The target is a response regulator from Legionella longbeachae.

Target sequence: MSLQFDRKNRNSTEENIVLSKNTSFAELRILIVDDNPDIIDSLSMLLRCWDVKVQAFNNGTSALTALDEFYPHIVLLDMGIPDIDGCNVAEKIRQNLQYASIKLVALTGWNQETDRVKSKASGFNEHLAKPVDISDLCKLLNKLIIE

Starting binder sequence: DKERIKKIIEILKSIRGGNRKEFLKDFKKIMEEVKKMKDPELRDEVLDIVIKLFNYFYEAVEKGDDNFDDEELNEIIKQIIEELKELLDKYENN

Backbone model:
Amino acid sequence: MSLQFDRKNRNSTEENIVLSKNTSFAELRILIVDDNPDIIDSLSMLLRCWDVKVQAFNNGTSALTALDEFYPHIVLLDMGIPDIDGCNVAEKIRQNLQYASIKLVALTGWNQETDRVKSKASGFNEHLAKPVDISDLCKLLNKLIIE
Amino acid sequence: DKERIKKIIEILKSIRGGNRKEFLKDFKKIMEEVKKMKDPELRDEVLDIVIKLFNYFYEAVEKGDDNFDDEELNEIIKQIIEELKELLDKYENN
Repeated sequence: MSLQFDRKNRNSTEENIVLSKNTSFAELRILIVDDNPDIIDSLSMLLRCWDVKVQAFNNGTSALTALDEFYPHIVLLDMGIPDIDGCNVAEKIRQNLQYASIKLVALTGWNQETDRVKSKASGFNEHLAKPVDISDLCKLLNKLIIE
Repeated sequence: DKERIKKIIEILKSIRGGNRKEFLKDFKKIMEEVKKMKDPELRDEVLDIVIKLFNYFYEAVEKGDDNFDDEELNEIIKQIIEELKELLDKYENN
């Protein structure tokens, strides 16, 4: 009966999500691990517009080596990286108690139930479905900073 | 900061699309101008407007698209330019 009206309203509402301004991202340190250089470049530039401190690596081994010097608050980890399973990266981070406060975010292309169970058991705090919507990323960052 | 918004509009008008690398060069120029903005509230408003371009790019890259010259991109660019011009008008009248 009111099907046409409902359809239009739902589409418009989702497009109007605005970036949160509750928490400054200045001084936040984020480490990105993704083997796609275009994603690394574009996401790093975006985060730096929010004054986030960013380091990015195209493999898990380099990212693990950098933890002592950079000591990120949040790691955004693409699960499809080539040199080491993303779950193994998370497990290695969680094996070291000095990294216990690091928030691990899995970036996944399709999130089957078995993948979520495995990633949660490996120590990931959150997941984002790819392609990543920047509004969703911003909401997640605000959530993780408060925690 | 008004001058930087005007420069962003000019960069947007010059986007030709094409391949992923050419698009990324123009995207980098836009984000460099945004980074240089000194008023954080205005910078955030500009980011909110241009974020549609990032979401388009990210989705295309994840799908493996190398062609960034379509009607969807053109409409996104038009919308961003209109919103930036409205933002400029707001701050010039205040």

All structures and outcomes here are computed, and none comes from a binding measurement.

## Design 1

The starting binder is the first template, and replacements are always in the binder. L24→V and F27→N alter helix 2, where L24 rests on target D38 and F27 on target S42 and M45. For binding, the pair is predicted to be detrimental. V24 still meets D38, but N27 only grazes S42, so the loss of nonpolar cover over M45 may be responsible.

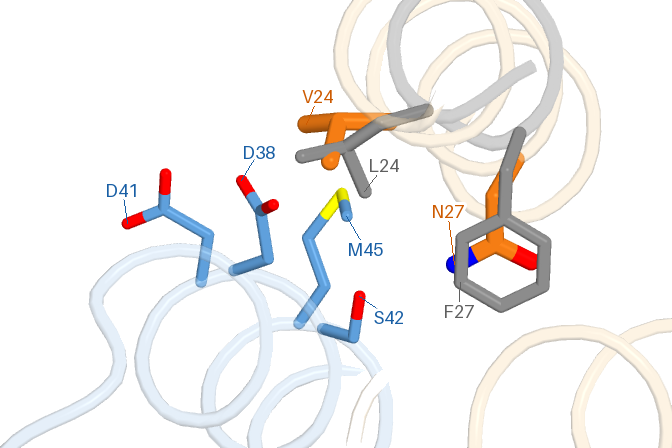
L24→V and F27→N near target D38, D41, S42 and M45, with old side chains gray, new ones orange and target residues blue. The close-ups each come from a single predicted structure, whose polar contacts are dashed; some don't hold up in repeat predictions, and the text doesn't count them.

## Design 2

F27→L comes with K28→R. F27 lies against target S42 and M45, while K28 touches M45 and forms a salt bridge with target D41. These replacements would probably improve binding, and the design becomes the template. R28 keeps both contacts and L27 brushes M45. The binder shifts, and its Y58 gains hydrogen bonds to target S42 and the L43 backbone. The gain may come from this reseating.

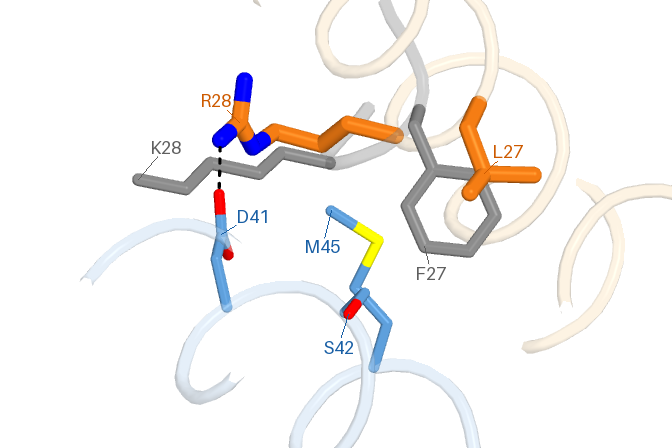
F27→L and K28→R beside target D41, S42 and M45.

## Design 3

F54→M and E62→F are in helix 3. F54 sits against target S42, L46 and I134, and E62 against target K130 and P131. By the model's reckoning, the variant binds about as well as the template, which stays. Both new residues keep the same partners, suggesting that a large nonpolar side chain can serve at 54 without a ring.

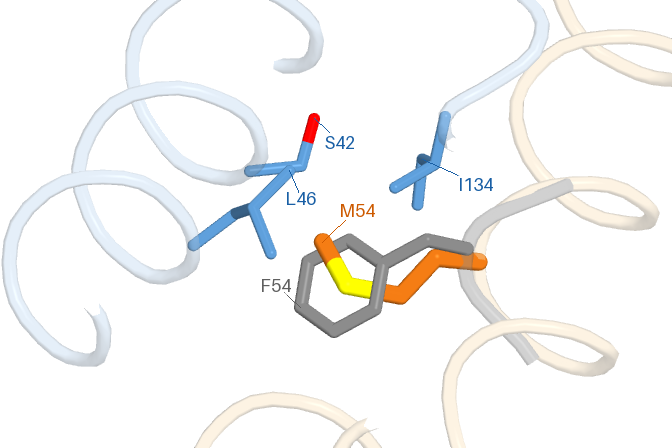
F54→M among target S42, L46 and I134.

## Design 4

F57→T replaces a ring lying on target D38 and S42, and E86→K alters a helix 4 residue with no lasting target contact. Here predicted binding falls. Neither new residue holds a contact, the binder moves, and its Y58 loses the hydrogen bond to S42. Threonine is probably too short to stand in for the ring.

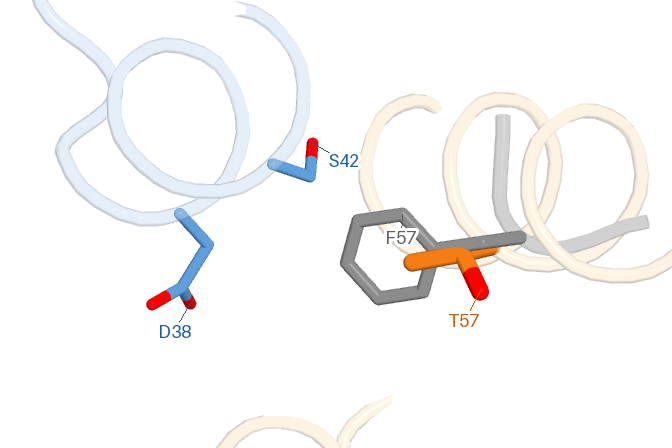
F57→T beside target D38 and S42.

## Design 5

V61→K and E62→K replace residues that touch target I39 and target K130 and P131, respectively. The modelled complex binds less tightly than the template. K61 gives up I39 and just reaches target N36, while K62 keeps only P131. Losing a nonpolar contact and adding positive charge near K130 could both contribute.

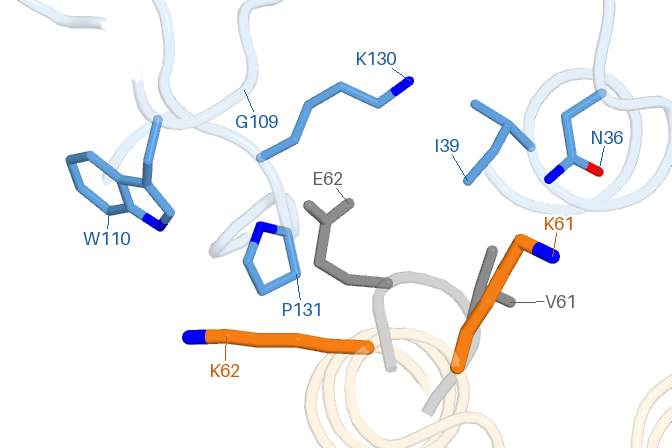
V61→K and E62→K near target N36, I39, K130 and P131.

## Design 6

This design combines L47→I, F54→V and K90→Y. L47 contacts target L46, C49 and W50, F54 contacts target S42, L46 and I134, and K90 has no stable partner. Judged against the template, the set confers diminished predicted binding. I47 retains only W50, V54 hardly reaches S42 and I134, and Y90 stays clear. The shorter-reaching, branched side chains probably leave this hydrophobic patch underfilled.

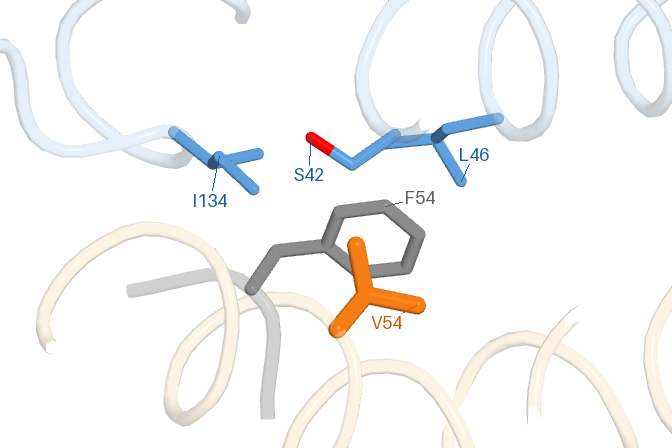
F54→V facing target S42, L46 and I134.

## Design 7

D44→V accompanies F54→Y and F57→Y. D44 has no persistent contact, F54 covers target S42, L46 and I134, and F57 covers target D38 and S42. As far as predicted binding goes, the combination is highly detrimental. V44 meets target T23. Y54 hydrogen-bonds to the backbone of target S42 and L43 but leaves I134, and Y57 leaves D38. Accommodating the hydroxyls may displace the binder, costing more than the new bonds return.

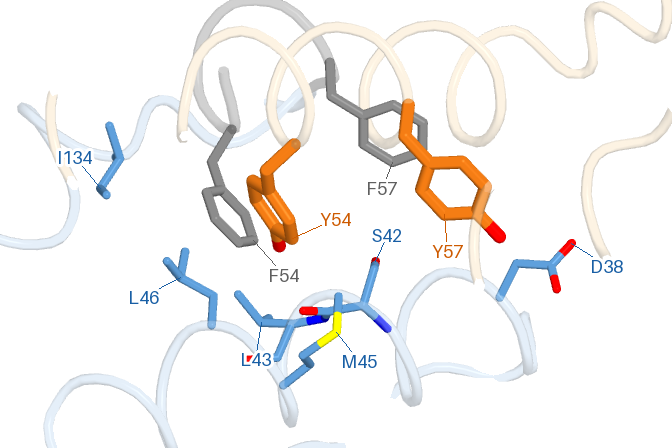
F54→Y and F57→Y around target D38, S42, L43, L46 and I134.

## Design 8

I51→E replaces a residue touching target I134. Y58→L removes a ring that contacts target I39, S42, L43, V132 and I134, with hydrogen bonds to S42 and the L43 backbone. With both made, binding would probably improve, and this design becomes the template. L58 keeps V132 and I134 as the binder shifts. E51 keeps I134 and hydrogen-bonds to the target S135 backbone, though it approaches the like-charged target D133. Leucine may fit this nonpolar spot more easily, but the two effects cannot be separated.

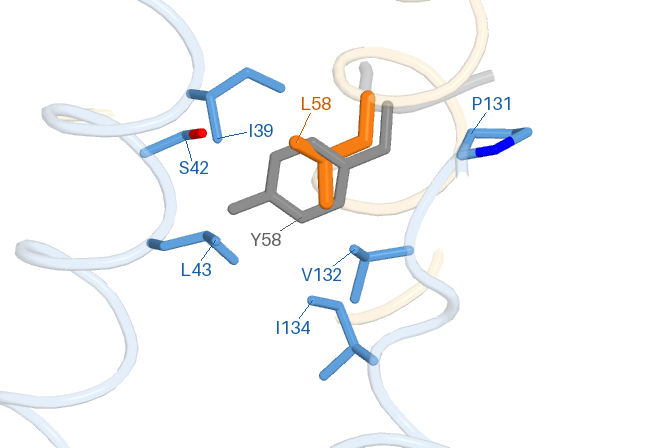
Y58→L among target I39, S42, L43, V132 and I134.

## Design 9

E41→Q alters a residue with no regular target contact, and L47→K one that leans on target C49. The model rates the variant a weaker binder than the template. Q41 remains free, and K47 only skims C49 and W50. Binder M31 and V34 lose target L46 and C49, respectively, and the salt bridge from binder R28 to target D41 disappears. A charge probably suits this hydrophobic patch poorly.

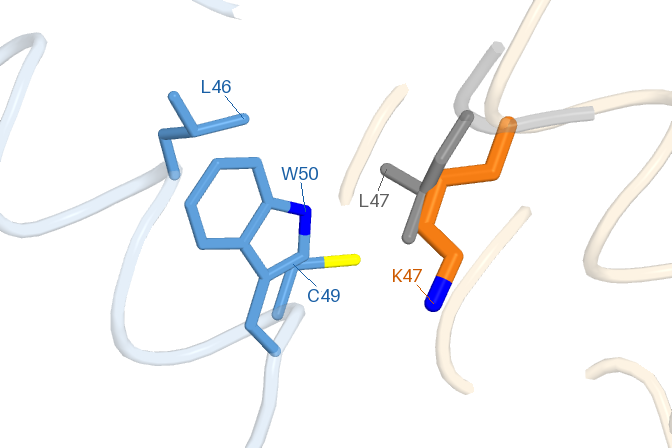
L47→K beside target L46, C49 and W50.

## Design 10

R20→H and E59→Y replace a salt-bridge partner of target D38 and a residue resting on target P131. Here the replacements lower computed binding. Y59 keeps P131, and H20 touches D38 without the salt bridge. Histidine is shorter and mostly uncharged, making the lost charge pairing the likelier cause.

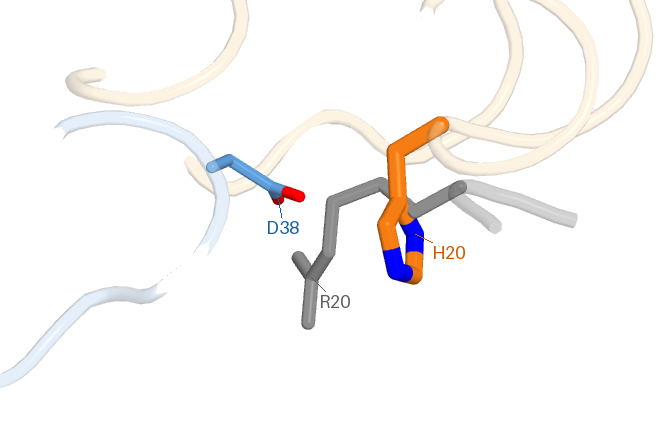
R20→H next to target D38.

## Design 11

R20→Y is joined by P40→F and D44→N. R20 pairs with target D38, P40 has no steady partner, and D44 touches target L3. The complex is predicted to bind less tightly than the template. Y20 hydrogen-bonds to D38, F40 meets target N22, and N44 grazes target S20. As in design 10, a neutral residue at 20 may be a poor substitute for arginine.

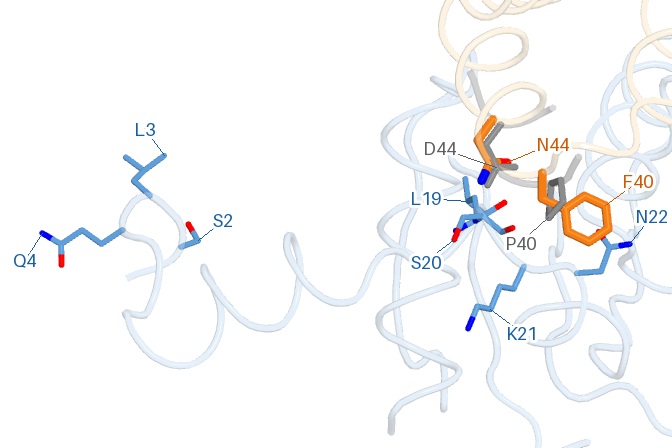
P40→F and D44→N near target L3, S20, K21 and N22.

## Design 12

R28→E reverses the charge of a residue that pairs with target D41 and touches M45. L58→Y restores tyrosine where leucine contacts target V132 and I134. Relative to the template, the pair gives reduced binding in the model. Y58 regains its hydrogen bonds, while E28 keeps only M45. An acid near D41 is probably unfavorable, although the tyrosine may share the cost, since binder E51 also loses its bond to target S135.

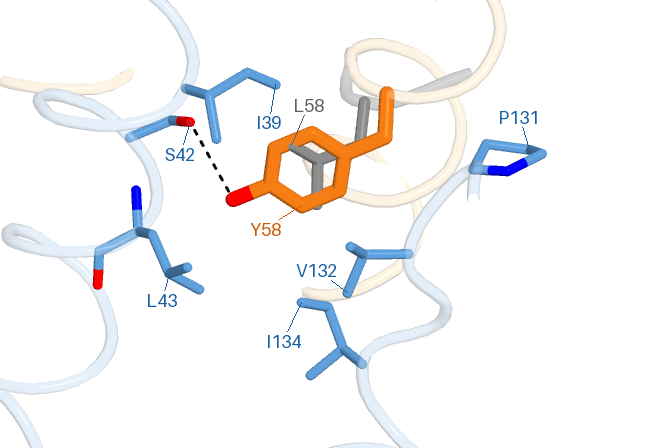
L58→Y among target I39, S42, L43, V132 and I134.

## Design 13

V34→A, F57→Y and L58→F are made together. V34 touches target C49, F57 target D38 and S42, and L58 target V132 and I134. The predicted effect on binding is strongly detrimental. A34 loses C49, Y57 loses D38, and F58 trades I134 for S42. F57→Y also appears in the steep drop of design 7, which makes its hydroxyl a suspect, though neither design isolates it.

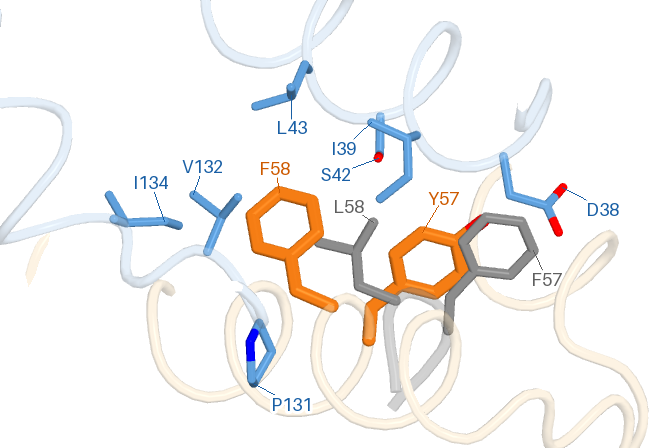
F57→Y and L58→F near target D38, S42, V132 and I134.

## Design 14

The replacements are L24→K, M31→S and E41→Y. In the template, L24 lies on target D41, S42 and M45, M31 lies on target M45, L46 and C49, and binder E41 has no stable contact. Binding would probably be improved, and all three carry forward in a new template. K24 forms salt bridges with target D38 and D41, while S31 keeps only M45. Y41 reaches target S20, and in the shifted complex binder D44 hydrogen-bonds to the target K21 backbone. Charge matching at 24 is a plausible contributor, alongside these loop contacts.

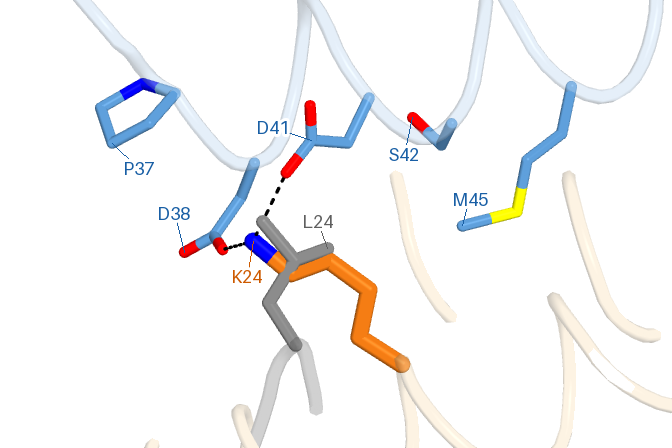
L24→K facing target D38, D41, S42 and M45.

## Design 15

L27→M and P40→A replace residues with only faint contacts, L27 to target M45 and P40 to target S20 and N22. By the model's reckoning, the variant is about as good a binder as the template, which is kept. M27 brushes target S42 and M45, and A40 loses touch. Little seems to depend on these light contacts.

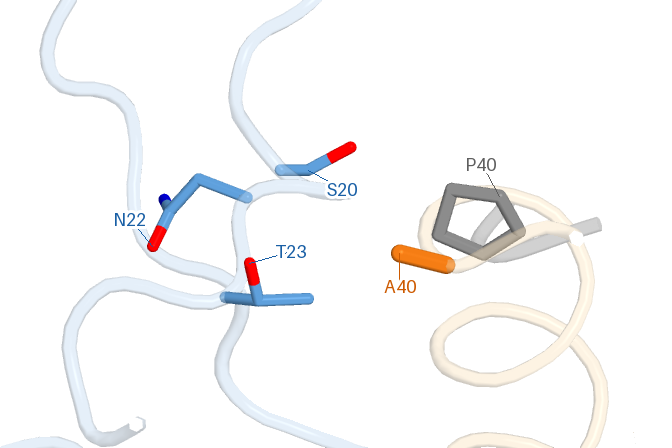
P40→A near target S20, N22 and T23.

## Design 16

V34→F enlarges a residue on target C49, and Y41→S shrinks one on target S20. Here the pair lowers predicted binding. F34 still meets C49, but S41 loses its contact, the binder shifts, and its D44 leaves target S20 and K21. Crowding by F34 or loss of the tyrosine could be responsible.

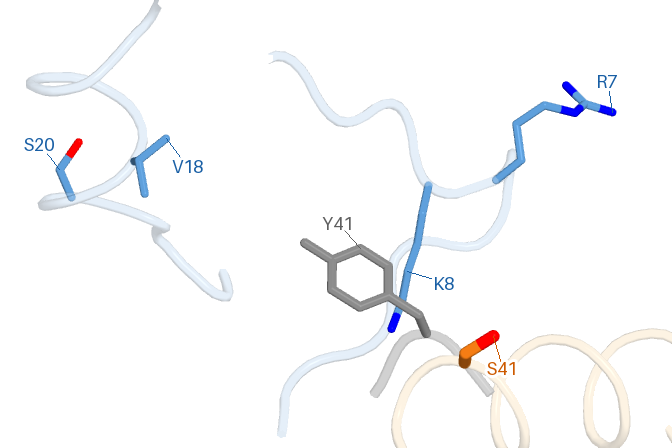
Y41→S near target R7, V18 and S20.

## Design 17

P40→L and Y41→R replace a proline that grazes target S20 and N22 and a tyrosine resting on S20. The modelled complex binds about as tightly as the template, which is retained. L40 and R41 make only glancing contact with target T23 and V18, respectively. Binder D44 again loses S20 and its bond to the K21 backbone, so these loop contacts appear dispensable, pointing tentatively to V34→F in design 16.

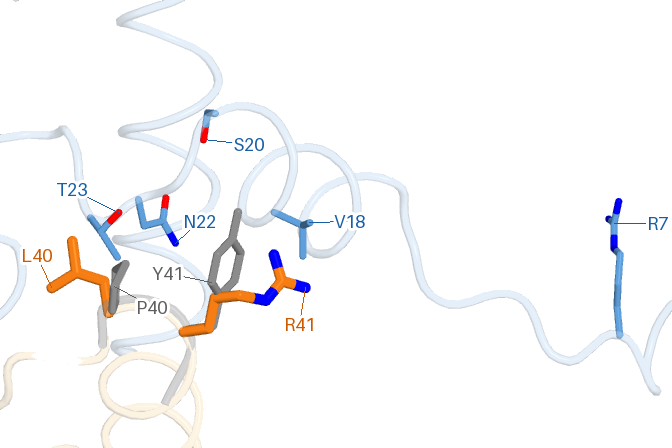
P40→L and Y41→R near target V18, S20, N22 and T23.

## What the predictions favor

Design 14 is the best overall, with a confidently modelled interface and far better predicted binding than the start. It carries L24→K, F27→L, K28→R, M31→S, E41→Y, I51→E and Y58→L.

Final binder sequence: DKERIKKIIEILKSIRGGNRKEFKKDLRKISEEVKKMKDPYLRDEVLDIVEKLFNYFLEAVEKGDDNFDDEELNEIIKQIIEELKELLDKYENN

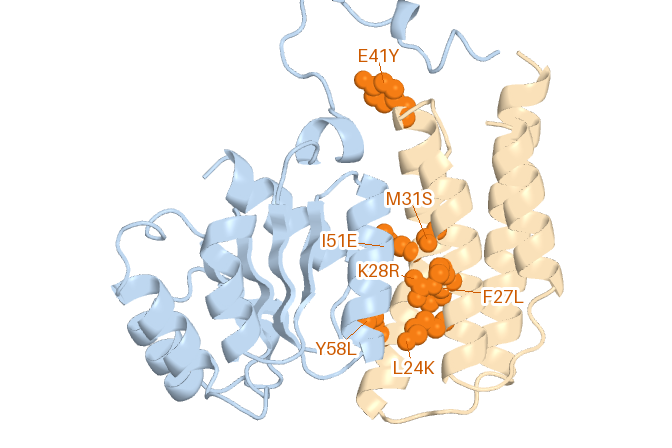
The final complex, with the target pale blue, the binder pale orange and side chains that differ from the start as orange spheres.

Since every design changes several residues, preferences at single positions are inferences. The predictions favor positive side chains at binder 20, 24 and 28, facing target D38 and D41. They also favor nonpolar cover for the target's hydrophobic surface: valine at 34 and leucine at 47 on C49, phenylalanine or methionine at 54 on L46 and I134, and leucine at 58 and valine at 61 around I39, V132 and I134. Phenylalanine suits 57, over target D38 and S42, and leucine or methionine suits 27. Binder positions 40 and 41 seem more tolerant.

The replacements to avoid are those that neutralize 20, reverse the charge at 28, put lysine at 47 or at 61 and 62, or make 54 or 57 small. Tyrosine at 57 accompanies both of the largest predicted losses, and extra hydrogen bonds do not reliably make up for disturbed packing.